# Nanobody design against a DUF3168 domain-containing protein

The target is a DUF3168 domain-containing protein, or possibly one domain of it. The site combines a helical surface, bearing hydrophobic and lysine side chains, with neighboring loops rich in acidic residues.

Target sequence: MYLPDQELFDYIYSASQEMGFDTYDHLPMQSENAEYPFVNIGDVQQLNIANKTAIGAELHITLNVWGDSESRFTVSKMSEKLAELANRVLITDHFRFVGRPSRTDKQILTDTSVPDTVLKHGIVALVFTLG

Starting nanobody: QVKLQQSGGGLVQPGGSLRLSCAASESVPYLIKEGWYRQAPGNQRELVATITSSGYTSYADSVKGRFTISRDNAKNTVYLQMNNLEPGDTAVYYCNLRYITDSNNVYNYWGQGTQVTVSS

Folding the sequences together gives this model.
Amino acid sequence: MYLPDQELFDYIYSASQEMGFDTYDHLPMQSENAEYPFVNIGDVQQLNIANKTAIGAELHITLNVWGDSESRFTVSKMSEKLAELANRVLITDHFRFVGRPSRTDKQILTDTSVPDTVLKHGIVALVFTLG
Amino acid sequence: QVKLQQSGGGLVQPGGSLRLSCAASESVPYLIKEGWYRQAPGNQRELVATITSSGYTSYADSVKGRFTISRDNAKNTVYLQMNNLEPGDTAVYYCNLRYITDSNNVYNYWGQGTQVTVSS
Repeated sequence: MYLPDQELFDYIYSASQEMGFDTYDHLPMQSENAEYPFVNIGDVQQLNIANKTAIGAELHITLNVWGDSESRFTVSKMSEKLAELANRVLITDHFRFVGRPSRTDKQILTDTSVPDTVLKHGIVALVFTLG
Repeated sequence: QVKLQQSGGGLVQPGGSLRLSCAASESVPYLIKEGWYRQAPGNQRELVATITSSGYTSYADSVKGRFTISRDNAKNTVYLQMNNLEPGDTAVYYCNLRYITDSNNVYNYWGQGTQVTVSS
């Protein structure tokens, strides 16, 4: 049994690493001494599309870029680089994912949820369809 | 294209100090990471210290309190001050610079390597 959500996740994870970014499949705890900036690859949400013709699926994945308080522009550029994945057709061992760039959402937020720490958080939401 | 030129290093007795330098040929537009790594014979290259664009520093546990990374932005140069050196610090030290450009190209450059030998 092959899982499209897992293969997409693995592709995006590897692509982020190949771009030169420190990449995590979880949000690192402070005890892990993760060094800013880094990328966290979120879970894939798969939406099966019931339609009249065939089984369709949309896959949504969120990529998170975290930086320190002075890294807004670097976080923005890393987010833009990651967003380029939506301009591609991604080929995995068993699936083909067609990026939907018009449905990409990007934003940069200031995060103060950690006491006495200000972080920059780039959020890149990508959409793919099984082709 | 950016070039990294390392200097410093050499032979020193335990307890001694050295300062490594790594000069970049030009400034970079958007710094991702800048730091120092080391590699002893037969081992994998390991992280020693990093410095962010904002100046925050991070260190490997084995060098905390003994090594200090710093940067002079006017000279495009990063430094590693190594105090109280131990034989286990013997390695080739490499500086590393990763950055991203306005055109979203990512570059990862390494210096040529500088030998540090701590021997009694």

Every structure and binding effect described here is computed, not measured. Numbering is sequential along each chain and follows no antibody scheme. Each step changes the nanobody and is compared with the parent, the best design so far.

## T52A

T52 in CDR2 hydrogen-bonds to target D68. The predicted consequence of T52A for complex formation is a gain, and the variant becomes the parent. Alanine only grazes D68, so the hydrogen bond appears dispensable; a smaller side chain may let the loop sit more comfortably.

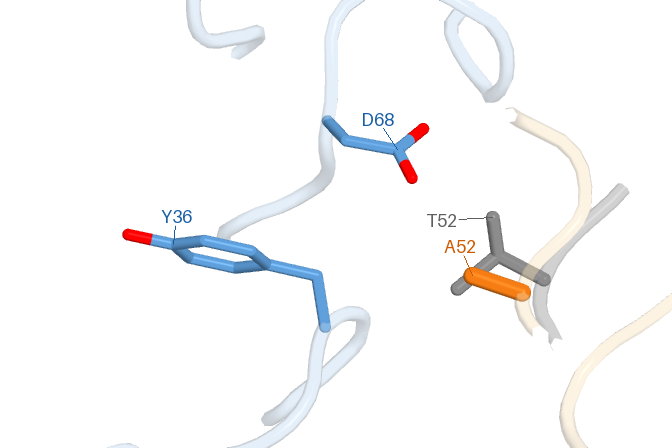
T52A beside target Y36 and D68, with the old side chain gray, the new one orange and target residues blue. Each close-up shows one of several predicted models, with close polar atoms joined by dashes; the text counts only contacts that most of the models share.

## Y30F + K33S + S58R

In CDR1, Y30 rests on target F73, T74 and K77, while K33 pairs with target D22 and hydrogen-bonds to the backbone of E35, Y36 and P37. S58 in CDR2 hydrogen-bonds to target E35. With these changes in the sequence, predicted affinity is lower. F30 keeps the packing, R58 shifts to target N33, and S33 hardly reaches E35. Losing the lysine's network is a plausible cause, though not an isolated one.

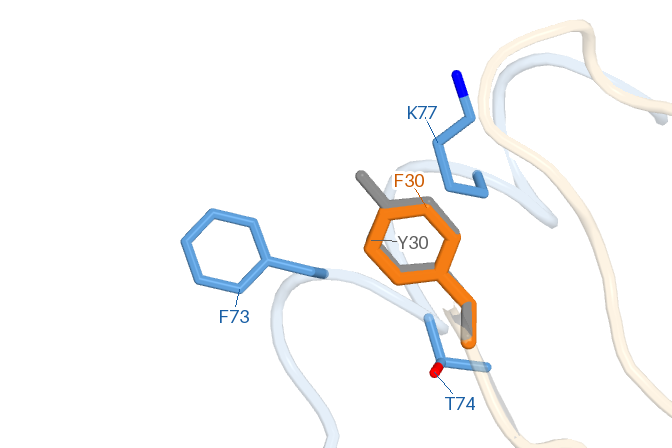
Y30F with target F73, T74 and K77.

## S103T

S103 in CDR3 has no lasting contact with the target. The likely effect of S103T is that predicted binding gets neither stronger nor weaker, and the parent stays. Threonine makes no steady contact either.

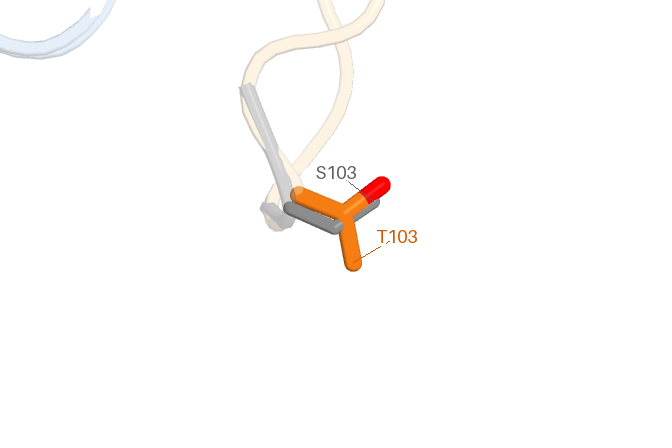
S103T, with no target residue near enough to draw.

## V106W

V106 in CDR3 lies against target M19 and F21. In the model, the V106W variant seems to bind far less strongly than the parent. No reliable complex emerges, probably because the indole is too large for this hydrophobic spot.

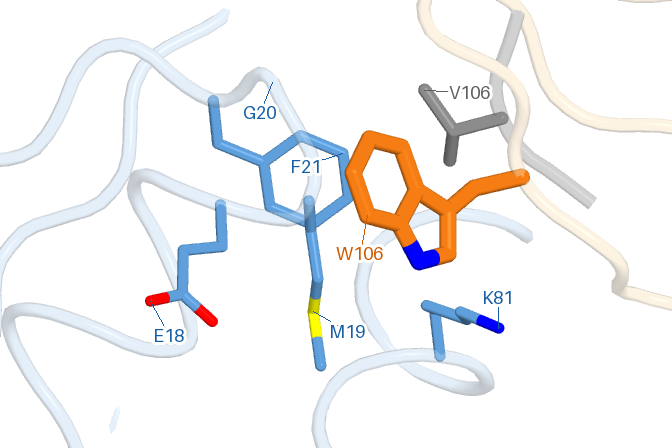
V106W with target E18, M19, G20, F21 and K81.

## R98N

R98 in CDR3 forms a salt bridge with target D22 and a hydrogen bond to the G20 backbone. Once R98N is made, the modelled interaction is undermined. The short, neutral asparagine only skims target M19 and G20. Extra packing by binder I100 and V106 apparently cannot replace arginine's reach and charge.

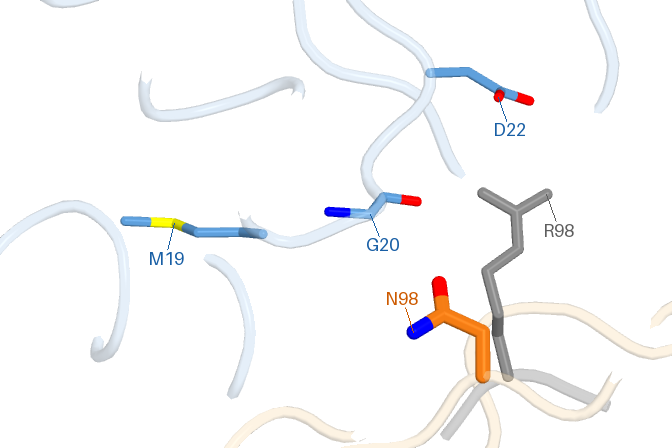
R98N with target M19, G20 and D22.

## Y30Q + R98V + N104D

Y30 covers target F73, T74 and K77, and R98 holds G20 and D22. N104 in CDR3 hydrogen-bonds to target K77, E84 and, through backbone, K81. The predicted consequence is greatly weakened binding, with no dependable placement. Losing the ring, losing the salt bridge and adding an acid near E84 could all contribute.

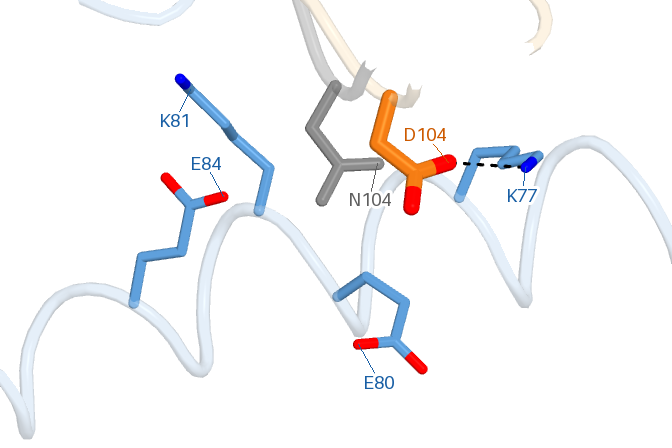
N104D with target K77, E80, K81 and E84.

## I32R + S53K + S54R

I32 in CDR1 packs against target F21 and P37. In CDR2, S53 brushes target D68 and E70, and S54 hydrogen-bonds to D68 and leans on E70. For complex formation, the prediction is a large loss, and the nanobody finds no convincing position. Arginine on a hydrophobic patch is a likely problem, although the changes cannot be separated.

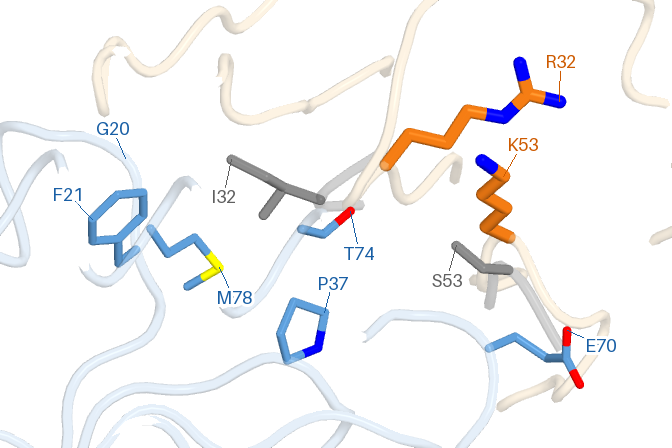
I32R and S53K overlaid on the parent's pose, with target G20, F21, P37, E70, T74 and M78.

## K33L

K33 links target D22 with the backbone of E35, Y36 and P37. With K33L in the sequence, affinity is expected to be lower. Leucine keeps no steady contact, which suggests that this loop needs a partner able to donate hydrogen bonds.

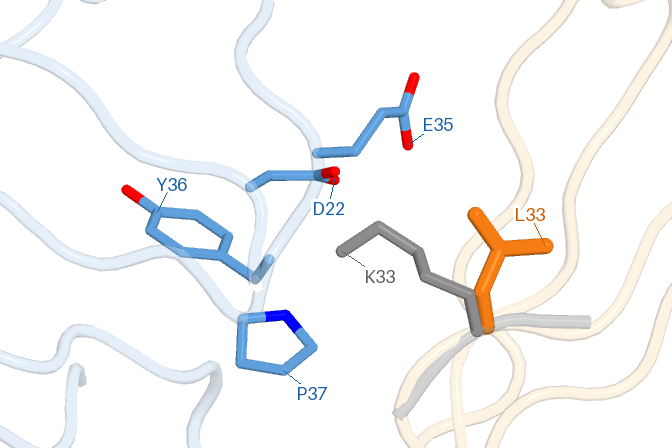
K33L with target D22, E35, Y36 and P37.

## N104L

N104 hydrogen-bonds to target K77 and E84 and lies against K81. The likely effect of N104L is stronger predicted binding, and this variant becomes the parent. Leucine packs along target K77, E80 and K81 and retains the backbone hydrogen bond to K81. The methylene stretches of these charged residues probably offer a useful nonpolar surface. Elsewhere, binder D102 gains a salt bridge to target K77, and binder K33 trades its bonds to the target backbone for a salt bridge to E35.

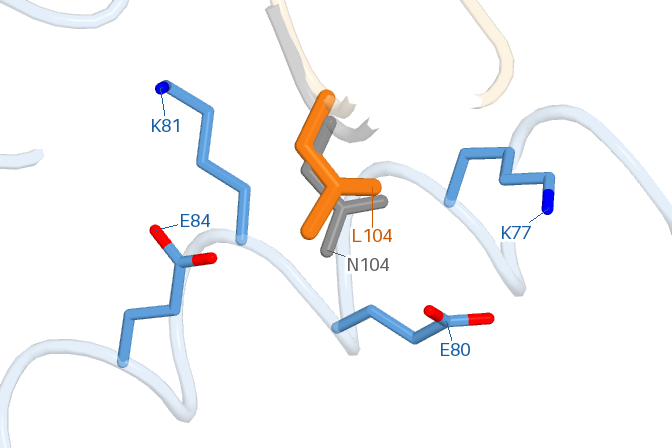
N104L with target K77, E80, K81 and E84.

## I100H

I100 in CDR3 sits against target K77 and K81. The I100H variant appears, by computation, to bind much less strongly than the parent, with no trustworthy pose. A flat, polar imidazole may fit the lysine stems poorly.

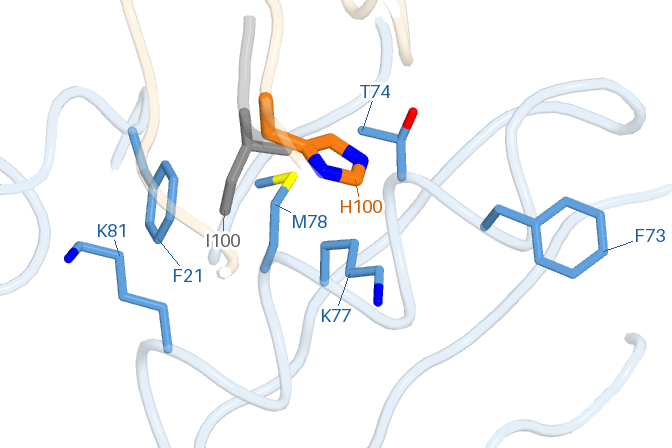
I100H overlaid on the parent's pose, with target F21, F73, T74, K77, M78 and K81.

## I32P + S53Y + V106I

I32 touches target F21, S53 touches E70, and V106 touches M19, F21 and K81. Once these changes are made, the predicted interaction is severely undermined and the placement becomes uncertain. Proline could distort CDR1, and either larger side chain could crowd the interface.

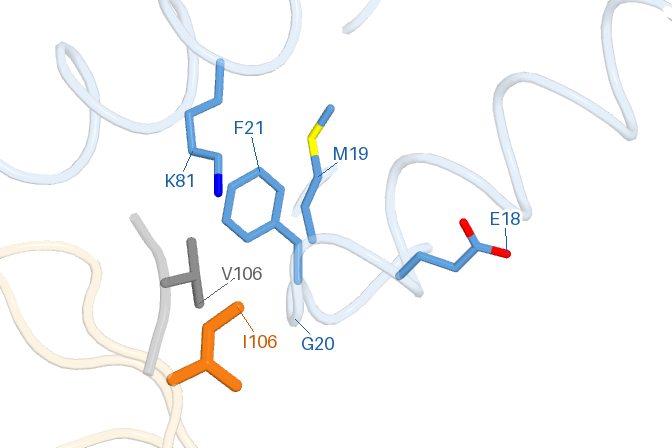
V106I with target E18, M19, G20, F21 and K81.

## Y59L

Y59 in CDR2 makes no steady target contact. The computed consequence of Y59L is preserved binding, and the parent is kept. Leucine also stays off the target. Binder K33 loses its salt bridge to target E35, at no evident cost.

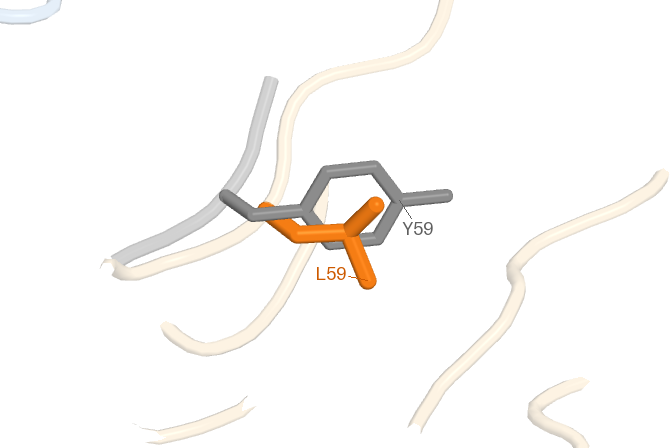
Y59L, with no target residue within drawing range.

## T101D

T101 in CDR3 only grazes target K77. For complex formation, T101D makes essentially no predicted difference, so it is not carried forward. Aspartate remains just as peripheral and forms no salt bridge with the lysine.

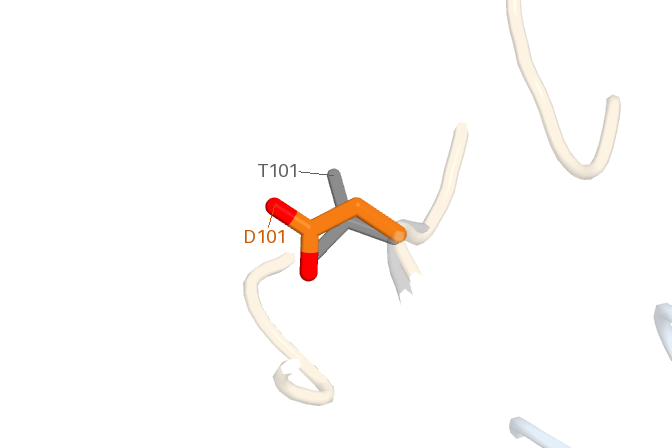
T101D, with no target residue close enough to show.

## L31F

L31 in CDR1 makes a backbone hydrogen bond to target T74. With L31F in the sequence, modelled affinity is lower. Phenylalanine keeps that bond, so the contacts do not explain the loss.

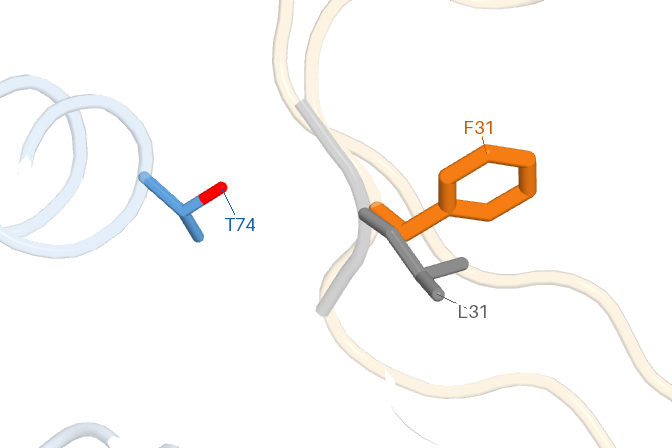
L31F with target T74.

## I32E

I32 rests on target F21. The likely effect of I32E is that predicted binding gets much weaker, and no credible complex is found. A carboxylate is probably costly to bury against phenylalanine. This single change also supports position 32 as a suspect in the earlier arginine and proline combinations.

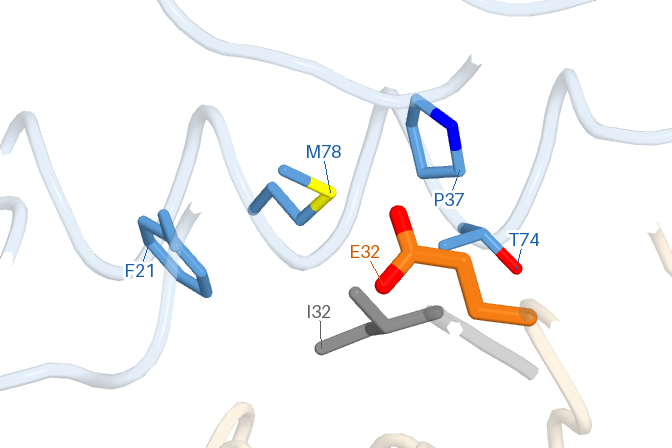
I32E overlaid on the parent's pose, with target F21, P37, T74 and M78.

## K33N + S53K + S54G

K33 forms salt bridges with target D22 and E35, S53 lies against E70, and S54 hydrogen-bonds to D68. This variant seems, in the model, to bind more strongly than the parent, and replaces it. Binder N33 hydrogen-bonds to the target Y36 backbone, K53 packs against E70, and G54 bonds to D68 through its backbone. Binder I32, framework L47 and A52 gain packing on target P37, E35 and Y36, respectively.

Asparagine may supply a polar link that serine and leucine do not, while glycine may let CDR2 settle around D68. No single change can be credited, but position 33 evidently need not be charged in this setting.

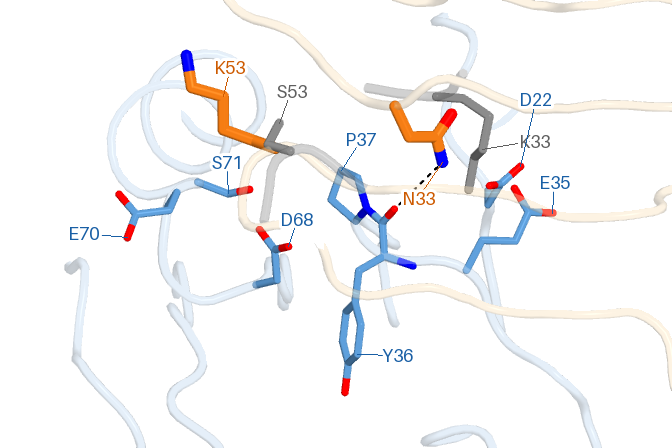
K33N and S53K with target D22, E35, Y36, P37, D68, E70 and S71.

## A52D

A52 nestles against target Y36 and D68. Once A52D is made, the computed interaction is badly undermined. Aspartate keeps the packing but puts its negative charge beside D68. Repulsion probably explains why binder G55 and Y56 lose their backbone hydrogen bonds to D68; framework D61 also lets go of target N33.

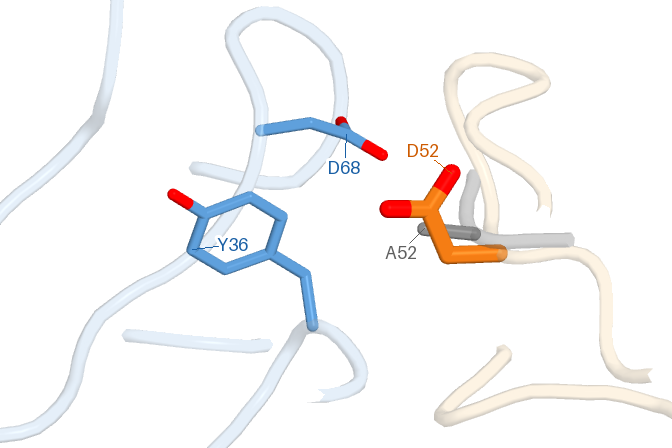
A52D with target Y36 and D68.

## Y59F + L104N + V106A

Y59 brushes target N33, L104 lies along K77, E80, K81 and E84, and V106 covers M19, F21 and K81. The predicted consequence is sharply weakened binding, without a reliable pose. L104N reverses an earlier gain and V106A shrinks a hydrophobic contact, so the CDR3 changes are the likelier causes.

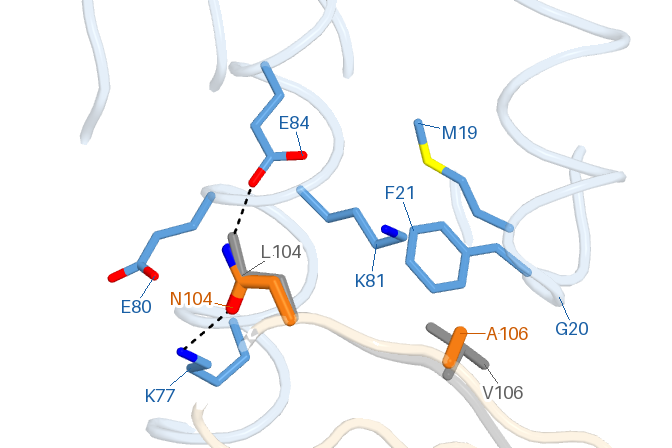
L104N and V106A with target M19, G20, F21, K77, E80, K81 and E84.

## The resulting design

The best design carries K33N + T52A + S53K + S54G + N104L. It is predicted to bind far better than the start, with a confidently modelled interface.

Final nanobody: QVKLQQSGGGLVQPGGSLRLSCAASESVPYLINEGWYRQAPGNQRELVATIAKGGYTSYADSVKGRFTISRDNAKNTVYLQMNNLEPGDTAVYYCNLRYITDSLNVYNYWGQGTQVTVSS

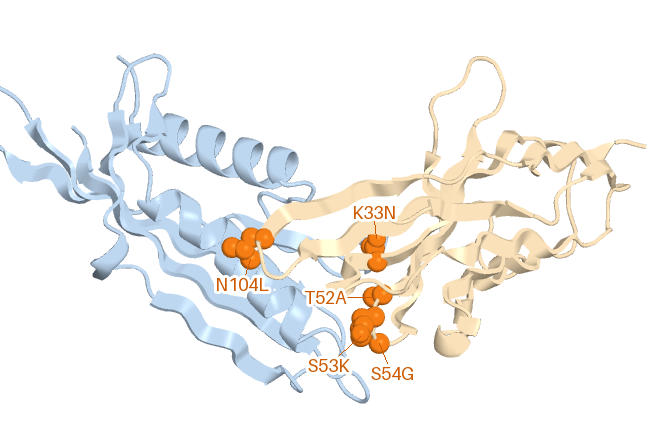
The whole final complex, with the target pale blue, the binder pale orange and side chains that differ from the start as orange spheres.

## What this target wants from a binder

The predictions favor medium-sized aliphatic side chains on the hydrophobic patch and adjoining helix: binder I32 on target F21 and P37, V106 on M19 and F21, and I100 and L104 along the stems of K77 and K81. Binder Y30 covers target F73, T74 and K77, though it is never changed alone.

At the acidic loops, they favor binder R98 pairing with target D22 and E35, and a small, uncharged residue at 52 where the CDR2 backbone bonds to target D68. Binder N33, K53 and G54 are supported as a set. The changes tried singly at 59, 101 and 103 matter little.

The models argue against charge at binder position 32, an acid at 52, tryptophan at 106, histidine at 100, phenylalanine at 31, leucine at 33 and removal of the arginine at 98.